# Editing a nanobody against a pseudouridine synthase domain

The surface this nanobody covers is built mostly from β-strands, where arginine and glutamate side chains lie among nonpolar ones, with loops around the edge. It belongs to a pseudouridine synthase RsuA/RluA-like domain-containing protein from Phycisphaerae.

Target sequence: MTTPVANAAVAVEVAYEDPHYLVLNKAGGRVVQPGRGHQDDALLNGLMASPFGPELRKLGARRDFGVIHRLDRDTSGALLVARTVPGYDGLRSAFTERRVEKDYLVLVDPAPSSPSGRVDLPLREVERAGVRLAVPDPAGQPAHTAWRQVAAGPKHAMLACRISTGRLHQIRVHLTEGVGVQIMGDRIYRVDEPPDTSSKAMRLAGPMHLHAWRLGFPHPVTDRPEQHRIEPPPSFLSAMGECGLQPVGAQ

Starting nanobody: EVQVVESGGGLVQPGGSLRLSCAASGFTFNPDFDTMAWYRQAPGNQHERVAIIMSNGYAHYPDSVKGRFTISRDNAKNTGYLQMNSLKSEDTAVYYCARSTFNFGTLEEYEYWGQGTQVTVSS

Predicted starting complex, target first:
């Protein structure tokens, strides 16, 4: 990857600063890295314009300018970025060795019939009508999503999802194909239908209610347990209220 | 009702060992979401976490006990353990098992605590 262009117009919300890493609160609708159609409006472009830009440039393309992992464009929430070489190397090791806990909150329709479950369908990336998608495929890459209901209403539920892999669109595909529920606001992946790649689906506005809520990992230098939470955005909270959700589980 | 019950405490000489157990009742540990921890409290002190084990098997210990204490769990037996070796007088405390989980319905972290088991290290 070439050095990302700095763009001060891209807002960056830093939720937590450590000498070796940052936790960002990514807004839904923002891609993480520059790419096709997003040459200078990615979150990394905003970071390059921030006071952290020199540190990310020093890490360079060899260390992905500090980018440790990515979230889907429409997924909101916690994103981890390294600031130093020990930070990057330690965090990459933790991700590779599956020592990171990544939790998401998601609003789904309908409520699942079971209180919890796992989906282990391997996933393969495909391109259809110019749109990158993921599909279940026994020959695909391993993918693992654990889930449980944490609140439910007459028609809807909020699930917690914990992943140990980070495949393209993993939670979205696992919920539709493995659980039979649809994420509220997901315009691509639908239960019992092919993914919608139409121009209409791509143009529809409104939030997808999938939120990267919590990260847990060993500190890249001290090995102390680190835990960070990003509260769901206002649109997610409004949708929870409109669904009439009541807590399930503990208490 | 949901509860955890600690056992295995007692009186031991410096340099000795004890193995604490944490039995869960009224619920089964969720292998994908539940974290288990051990805390201790000596008179006049605040609670100190001495071990935590995450759902993925990752364990962490503070420097005061690192290398001497080992946390483990047996999900099939619905039981957690704390192996304590090379005990010192400073380890004297009431030890509590806690199941640490998020109450996602309220977006708050919630822990279930037992009544504790006394560990006394004395010559």
């Amino acid at each position: 990857m070439t050095t990302p262009v700095a763009n001060a117009a891209v807002a960056v919300e830093v939720a937590y600063e450590d000498p070796h890493y940052l936790v960002l609160n990514k807004a839904g609708g923002r891609v993480v890295q520059p790419g096709r159609g997003h040459q200078d409006d990615a979150l990394l472009n905003g970071l390059m314009a921030s006071p952290f830009g020199p540190e990310l440039r020093k890490l360079g393309a060899r260390r992905d300018f500090g980018v440790i992992h990515r979230l889907d464009r429409d997924t909101s929430g916690a994103l981890l970025v390294a600031r130093t070489v020990p930070g990057y190397d330690g965090l990459r090791s933790a991700f590779t060795e599956r020592r990171v806990e990544k939790d998401y909150l998601v609003l789904v329709d309908p409520a699942p019939s079971s209180p919890s479950g796992r989906v282990d369908l391997p996933l393969r990336e495909v391109e259809r009508a110019g749109v990158r998608l993921a599909v279940p495929d026994p020959a695909g890459q391993p993918a693992h999503t654990a889930w449980r209901q944490v609140a439910a209403g007459p028609k809807h539920a909020m699930l917690a999802c914990r992943i140990s892999t980070g495949r393209l669109h993993q939670i979205r595909v696992h919920l539709t194909e493995g659980v039979g529920v649809q994420i509220m606001g997901d315009r691509i992946y639908r239960v019992d239908e092919p993914p919608d790649t139409s121009s209409k689906a791509m143009r529809l506005a409104g939030p997808m209610h999938l939120h990267a809520w919590r990260l847990g990992f060993p500190h890249p230098v001290t090995d102390r347990p680190e835990q960070h939470r990003i509260e769901p955005p206002p649109s997610f909270l409004s949708a929870m209220g409109e669904c009439g959700l009541q807590p399930v589980g503990a208490q | 009702e949901v509860q955890v019950v600690e056992s295995g405490g007692g009186l031991v000489q410096p340099g000795g060992s004890l193995r604490l157990s944490c039995a869960a009742s009224g619920f089964t540990f969720n292998p994908d979401f539940d974290t288990m921890a051990w805390y201790r409290q000596a008179p006049g002190n605040q609670h100190e976490r001495v071990a935590i084990i995450m759902s993925n098997g990752y364990a962490h210990y503070p420097d005061s006990v690192k290398g001497r204490f080992t946390i483990s769990r047996d999900n099939a037996k619905n039981t957690g353990y704390l192996q304590m070796n090379s005990l010192k007088s400073e380890d004297t405390a009431v030890y509590y098992c806690a199941r640490s989980t998020f109450n996602f319905g309220t977006l708050e972290e919630y822990e279930y605590w037992g009544q504790g088991t006394q560990v006394t290290v004395s010559s």

All structures and binding effects here are computed, and however believable, none has been measured. Numbering runs sequentially along each chain, without an antibody scheme. Every edit is in the binder, and each mutant is compared with the parent sequence, the best design so far.

## F33Y

Q: With F33Y, is the binder predicted to become less sticky toward the target?

A: Yes, less sticky, so the edit is dropped. In CDR1, binder F33 rests against target A146, W147, R148, A160 and R162. The added hydroxyl may fit poorly in these close surroundings, but the mutant cannot be placed reliably enough to tell.

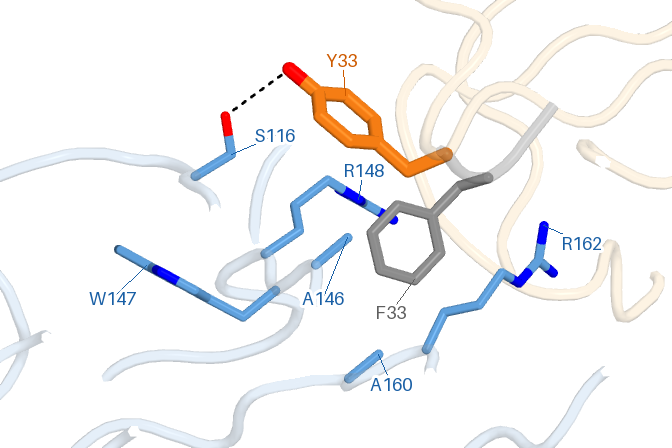
F33Y near target A146, W147, R148 and R162, with the old side chain gray, the new one orange and target residues blue. Dashes in these pictures mark polar contacts in a single prediction; the description keeps to bonds found in a majority of the models.

## S55F and F102L

Q: Would the binder bind better or worse after S55F and F102L?

A: Worse, by prediction, and neither edit is kept. Binder S55 in CDR2 hydrogen-bonds to target E101 and R162, while F102 in CDR3 lies against target W213 and R214. Phenylalanine lacks serine's hydroxyl and leucine offers no ring, but the mutant's placement is uncertain and this pair alone cannot separate the effects.

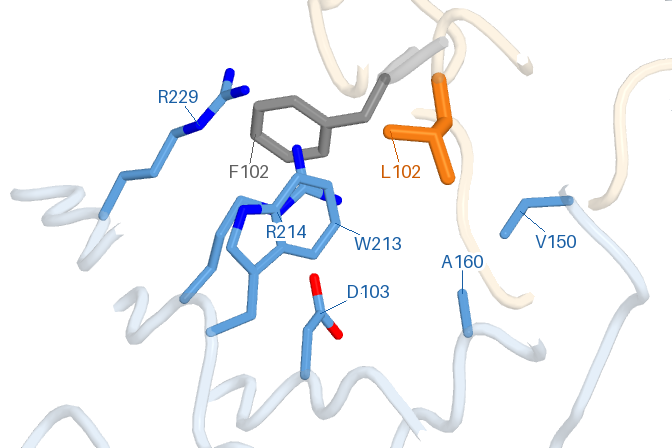
F102L beside target W213 and R214.

## S55Y

Q: Would S55Y disrupt binding to the target?

A: Yes, predicted binding suffers, so binder S55 stays. No dependable bound structure emerges. Tyrosine keeps a hydroxyl but probably holds it too far out to reproduce serine's bonds with target E101 and R162.

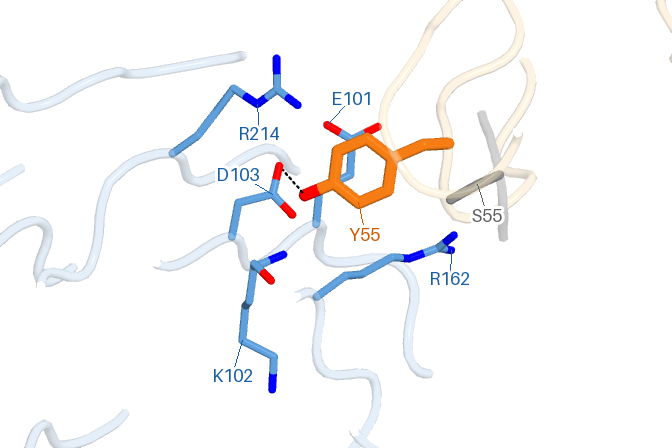
S55Y near target E101, D103 and R162.

## F102L

Q: With F102L alone, does the modelled binder become less sticky?

A: No, about equally sticky, and the parent sequence stands. Leucine keeps the contact with target W213 and loses R214. Meanwhile, binder N56 gains contact with target E101, and binder F104 with target R148. The ring seems dispensable here, which points to S55F as the likelier problem in the earlier pair.

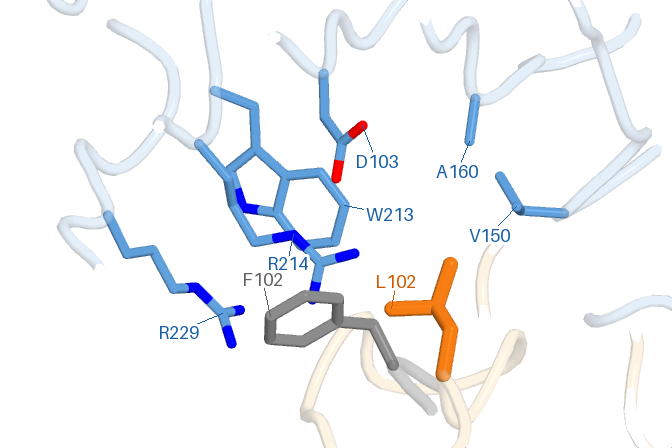
F102L among target V150, W213 and R214.

## F33Y and Y110F

Q: Would binding be better or worse after F33Y and Y110F?

A: Worse, the prediction suggests, and both are dropped. Binder Y110 has no lasting target contact in the parent sequence, whereas F33 is nestled against target A146, W147 and their neighbors. The mutant's contacts are unresolved, but F33Y alone was already unfavorable and could explain the result.

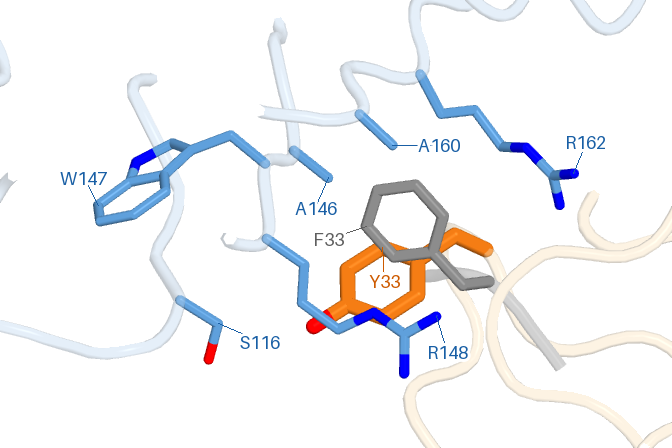
F33Y beside target A146, W147 and A160.

## D32F

Q: Would D32F disrupt binding?

A: Yes, binding is expected to weaken, so the edit is discarded. Binder D32 in CDR1 forms a salt bridge with target R118, touches A146 and makes a backbone hydrogen bond to R162. A bulky, uncharged ring probably suits this polar spot poorly, though there is no trustworthy structure of the mutant.

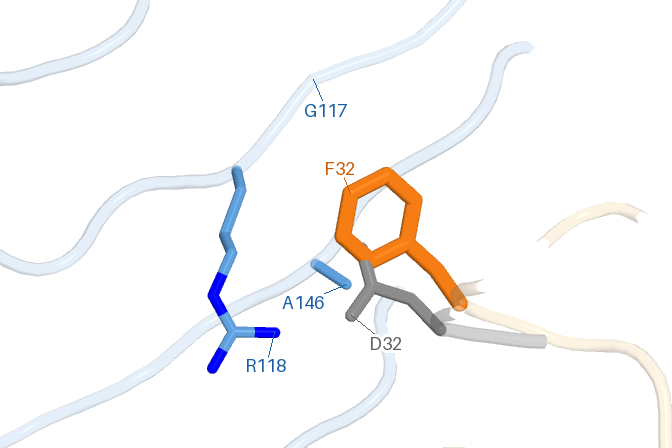
D32F near target G117, R118 and A146.

## H60V

Q: Is the H60V mutant predicted to be less sticky toward the target?

A: Yes, less sticky, and histidine stays. Binder H60 in CDR2 leans on target P225. The shorter, branched valine may fail to reach that proline ring, although where the mutant sits is unclear.

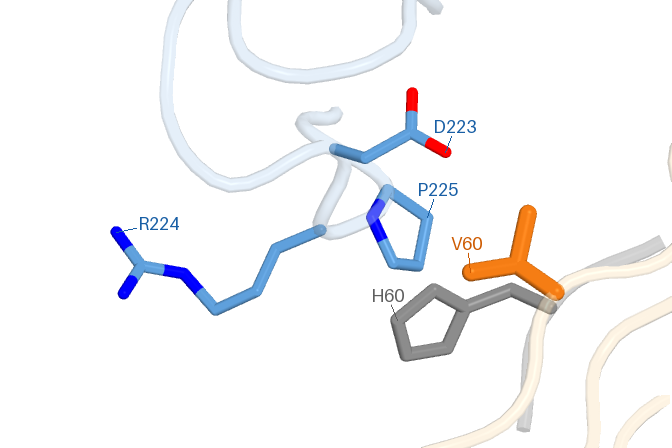
H60V beside target D223, R224 and P225.

## D32Q and G105I

Q: Would the binder bind better or worse after D32Q and G105I?

A: Better, as computed, and this mutant becomes the parent sequence. Binder G105 in CDR3 only grazes target P247, whereas isoleucine lies against L245, Q246 and P247. Binder Q32 keeps the backbone bond to target R162 but gives up R118 and A146.

The binder shifts, and its F33 leaves target A146 and W147 while gaining a backbone bond to R214. The added nonpolar contact may outweigh the lost salt bridge, but neither edit is tested alone.

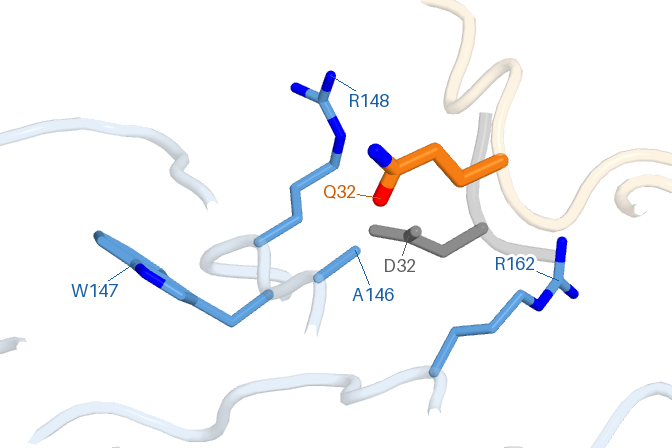
D32Q near target A146, R148 and R162, with the old binder laid onto the new pose.

## N30D and Q32D

Q: Would N30D and Q32D disrupt binding to the target?

A: No, they enhance predicted binding, and both carry forward. Binder N30 in CDR1 hydrogen-bonds to target R148; D30 makes that a salt bridge and also touches target A250. The restored binder D32 pairs with R148 too, keeping its backbone bond to target R162. Acidic groups plausibly suit this arginine-rich patch, though each edit's share is unknown.

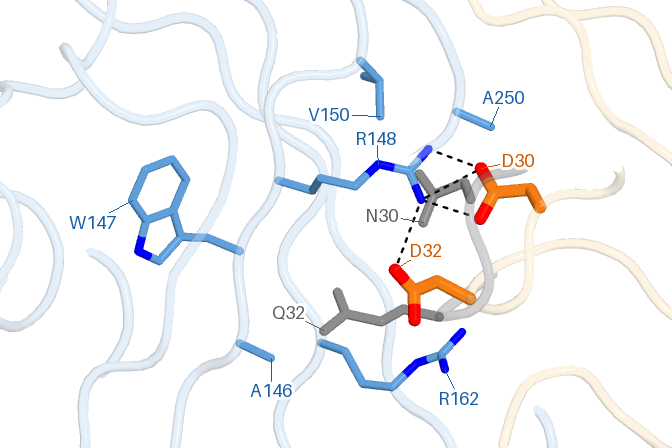
N30D and Q32D with target R148, R162 and A250.

## M54W

Q: With M54W, is the binder expected to become less sticky?

A: No, stickier, and the edit joins the parent sequence. Binder M54 in CDR2 touches target P225 and Q227, while tryptophan spreads across E101, G216, F217 and P225. Its broad ring probably covers these strands more fully. The binder also moves, returning its D32 from target R148 to R118 and its F33 to target A146.

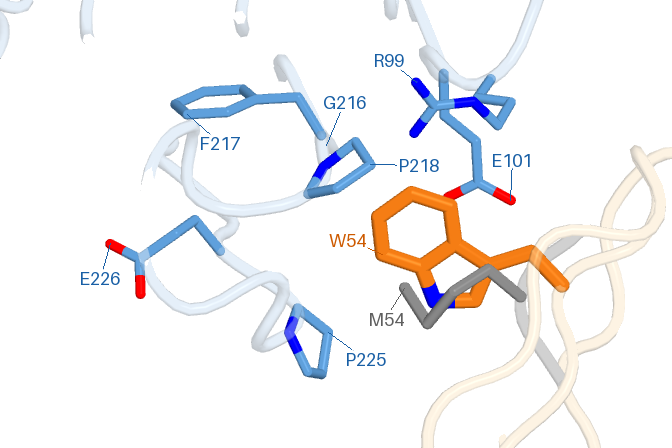
M54W with target E101, G216, F217 and P225, the old binder overlaid on the new pose.

## F104Y

Q: Would binding be better or worse after F104Y?

A: Better, according to the prediction, so the edit is kept. Binder F104 in CDR3 contacts target L105, R148, V150, A160 and W213, and tyrosine retains V150, A160 and W213. Elsewhere, binder R99 gains a hydrogen bond to the backbone of target Q251 but nears the like charge of target R148. The new hydroxyl has no evident partner, and these contacts do not clearly explain the gain.

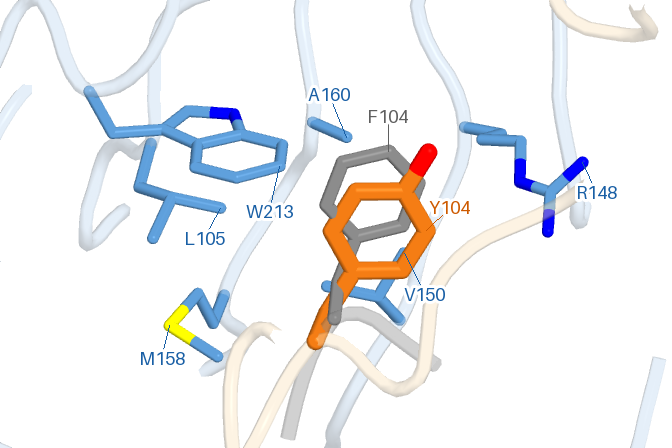
F104Y among target L105, V150, A160 and W213.

## S55T and N56D

Q: Would S55T and N56D disrupt binding?

A: Yes, modelled binding is severely disrupted, and both are dropped. In the parent sequence, binder S55 hydrogen-bonds to target R162 and binder N56 touches target R99. In the repositioned mutant, T55 makes a backbone bond to target R118, while D56 pairs with target R98 and hydrogen-bonds to H144. Binder D32 loses target R118, A146 and R162, so the new salt bridge seems a poor trade for the CDR1 contacts.

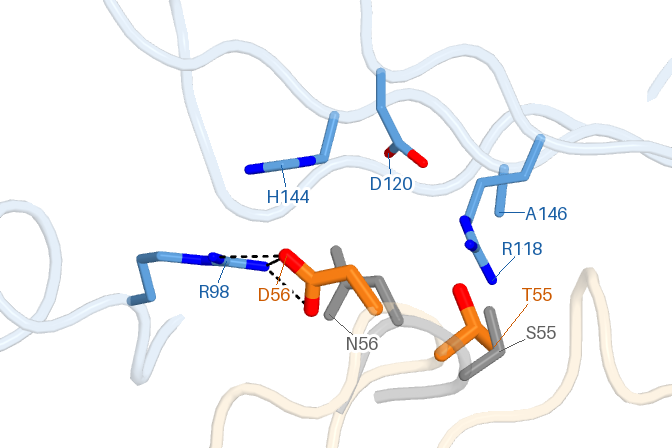
S55T and N56D near target R98, R118 and H144, with the old binder laid onto the new pose.

## D32E and S55N

Q: With D32E and S55N, is the binder predicted to become less sticky?

A: Yes, far less sticky, so the parent sequence stands. Binder E32 keeps the backbone bond to target R162 but loses A146 and the R118 salt bridge. Binder N55 exchanges serine's bond to target R162 for a backbone bond to E101, and binder F33 leaves target A146 and W147. Both edits keep their polar character while adding length, suggesting that reach matters at one or both positions.

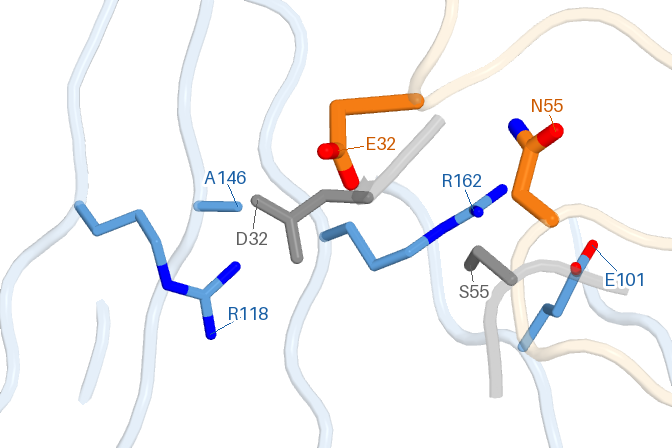
D32E and S55N with target E101, R118, A146 and R162.

## D30S

Q: Would the binder bind better or worse after D30S?

A: Worse, as modelled, so binder D30 stays. Its salt bridge with target R148 gives way to a glancing touch, and binder R99 loses its bond to target Q251. This lone edit supports the inference that a negative charge is useful here.

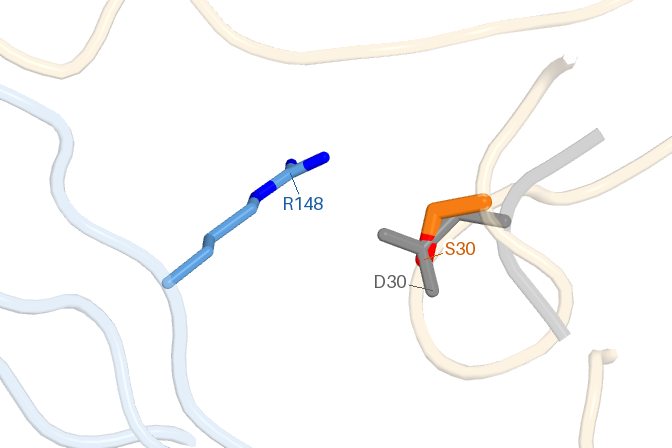
D30S beside target R148.

## D32R and Y58F

Q: Would D32R and Y58F disrupt binding to the target?

A: Yes, predicted binding falls sharply, and neither is kept. Binder position 32 loses its salt bridge with target R118 and, despite a new bond to the W147 backbone, puts a positive charge beside target R148. In CDR2, binder Y58 touches target P218 and P225 and hydrogen-bonds to the D223 backbone; phenylalanine retains only P218. Repulsion and the missing hydroxyl may both contribute.

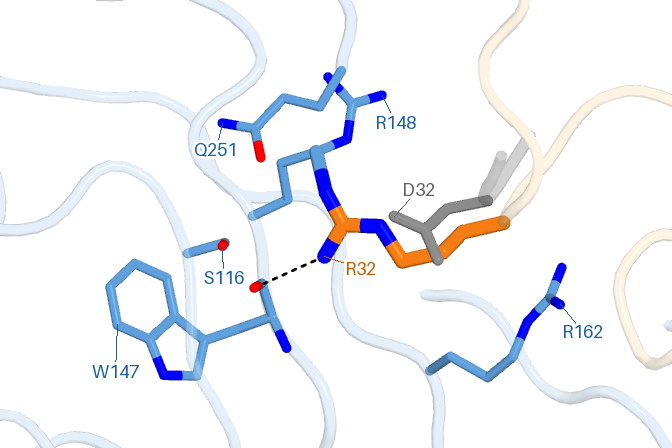
D32R near target W147, R148 and R162, the old binder overlaid on the new pose.

## R99T

Q: With R99T, is the binder expected to become less sticky?

A: Yes, less sticky, so arginine stays. Binder R99 in CDR3 reaches target Q251, whereas threonine makes no persistent contact. Binder F102 loses target R214, and binder E109 swaps a hydrogen bond with target Q227 for a salt bridge with R229. Removing the like charge near target R148 apparently does not repay these losses.

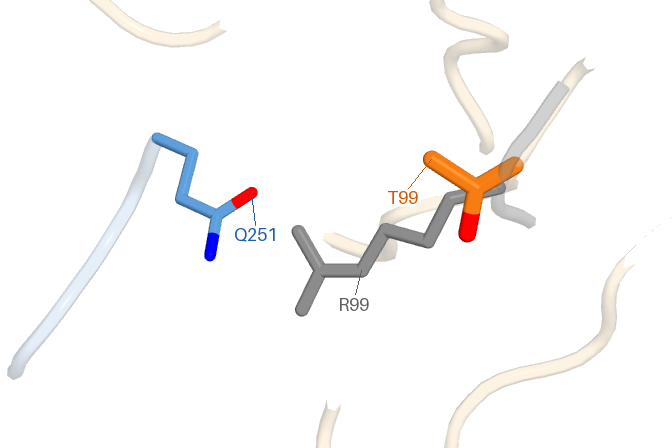
R99T in the binder, with target Q251.

## F33Y and W54Y

Q: Would binding be better or worse after F33Y and W54Y?

A: Far worse, by prediction, and both are discarded. Binder F33 fits against the target strands bearing W147 and C161, and binder W54 covers the patch around target G216. The mutant has no reliable placement. A smaller ring at 54 may compound the earlier trouble with F33Y, but W54Y is not tested alone.

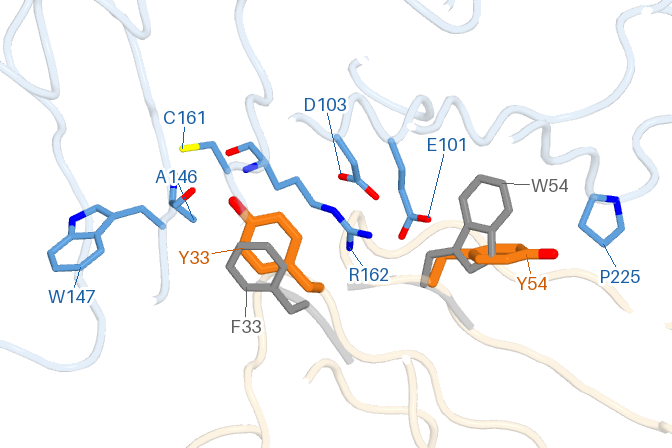
F33Y and W54Y near target E101, W147, R162 and P225, with the mutant laid onto the earlier design's pose.

## The resulting design

The best design carries N30D, M54W, F104Y and G105I, with D32 restored, and is predicted to bind far better than the starting nanobody, in a confidently modelled complex.

Final sequence: EVQVVESGGGLVQPGGSLRLSCAASGFTFDPDFDTMAWYRQAPGNQHERVAIIWSNGYAHYPDSVKGRFTISRDNAKNTGYLQMNSLKSEDTAVYYCARSTFNYITLEEYEYWGQGTQVTVSS

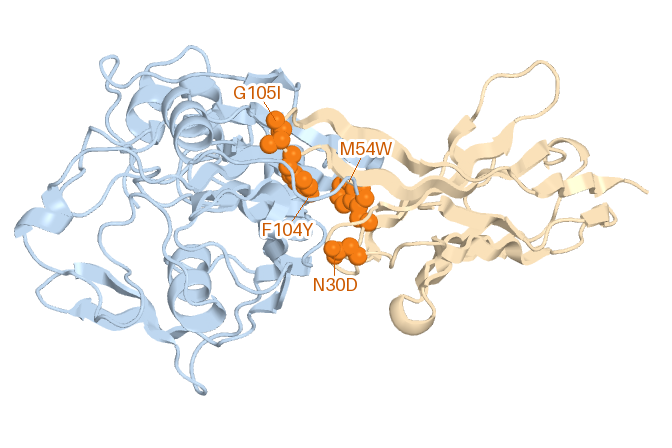
The whole final complex, with the target pale blue, the binder pale orange and side chains that differ from the start as orange spheres.

## What this target wants from a binder

In CDR1, the predictions favor aspartates at 30 and 32, facing target R148 and R118, and phenylalanine at 33 against the adjoining strands. In CDR2, they favor a broad tryptophan at 54 and a small serine at 55, with binder Y58 and H60 retained around target P225. In CDR3, they favor a long arginine at 99, tyrosine at 104 against target V150, A160 and W213, and probably a nonpolar side chain at 105 near target P247. Binder position 102 tolerates leucine, at least in the starting design.

The predictions argue against giving the binder tyrosine at 33, aromatic bulk at 32 or 55, serine at 30, valine at 60 or threonine at 99. Paired edits also caution against glutamate or arginine at 32, and against CDR2 changes that pull CDR1 away from the target's arginines.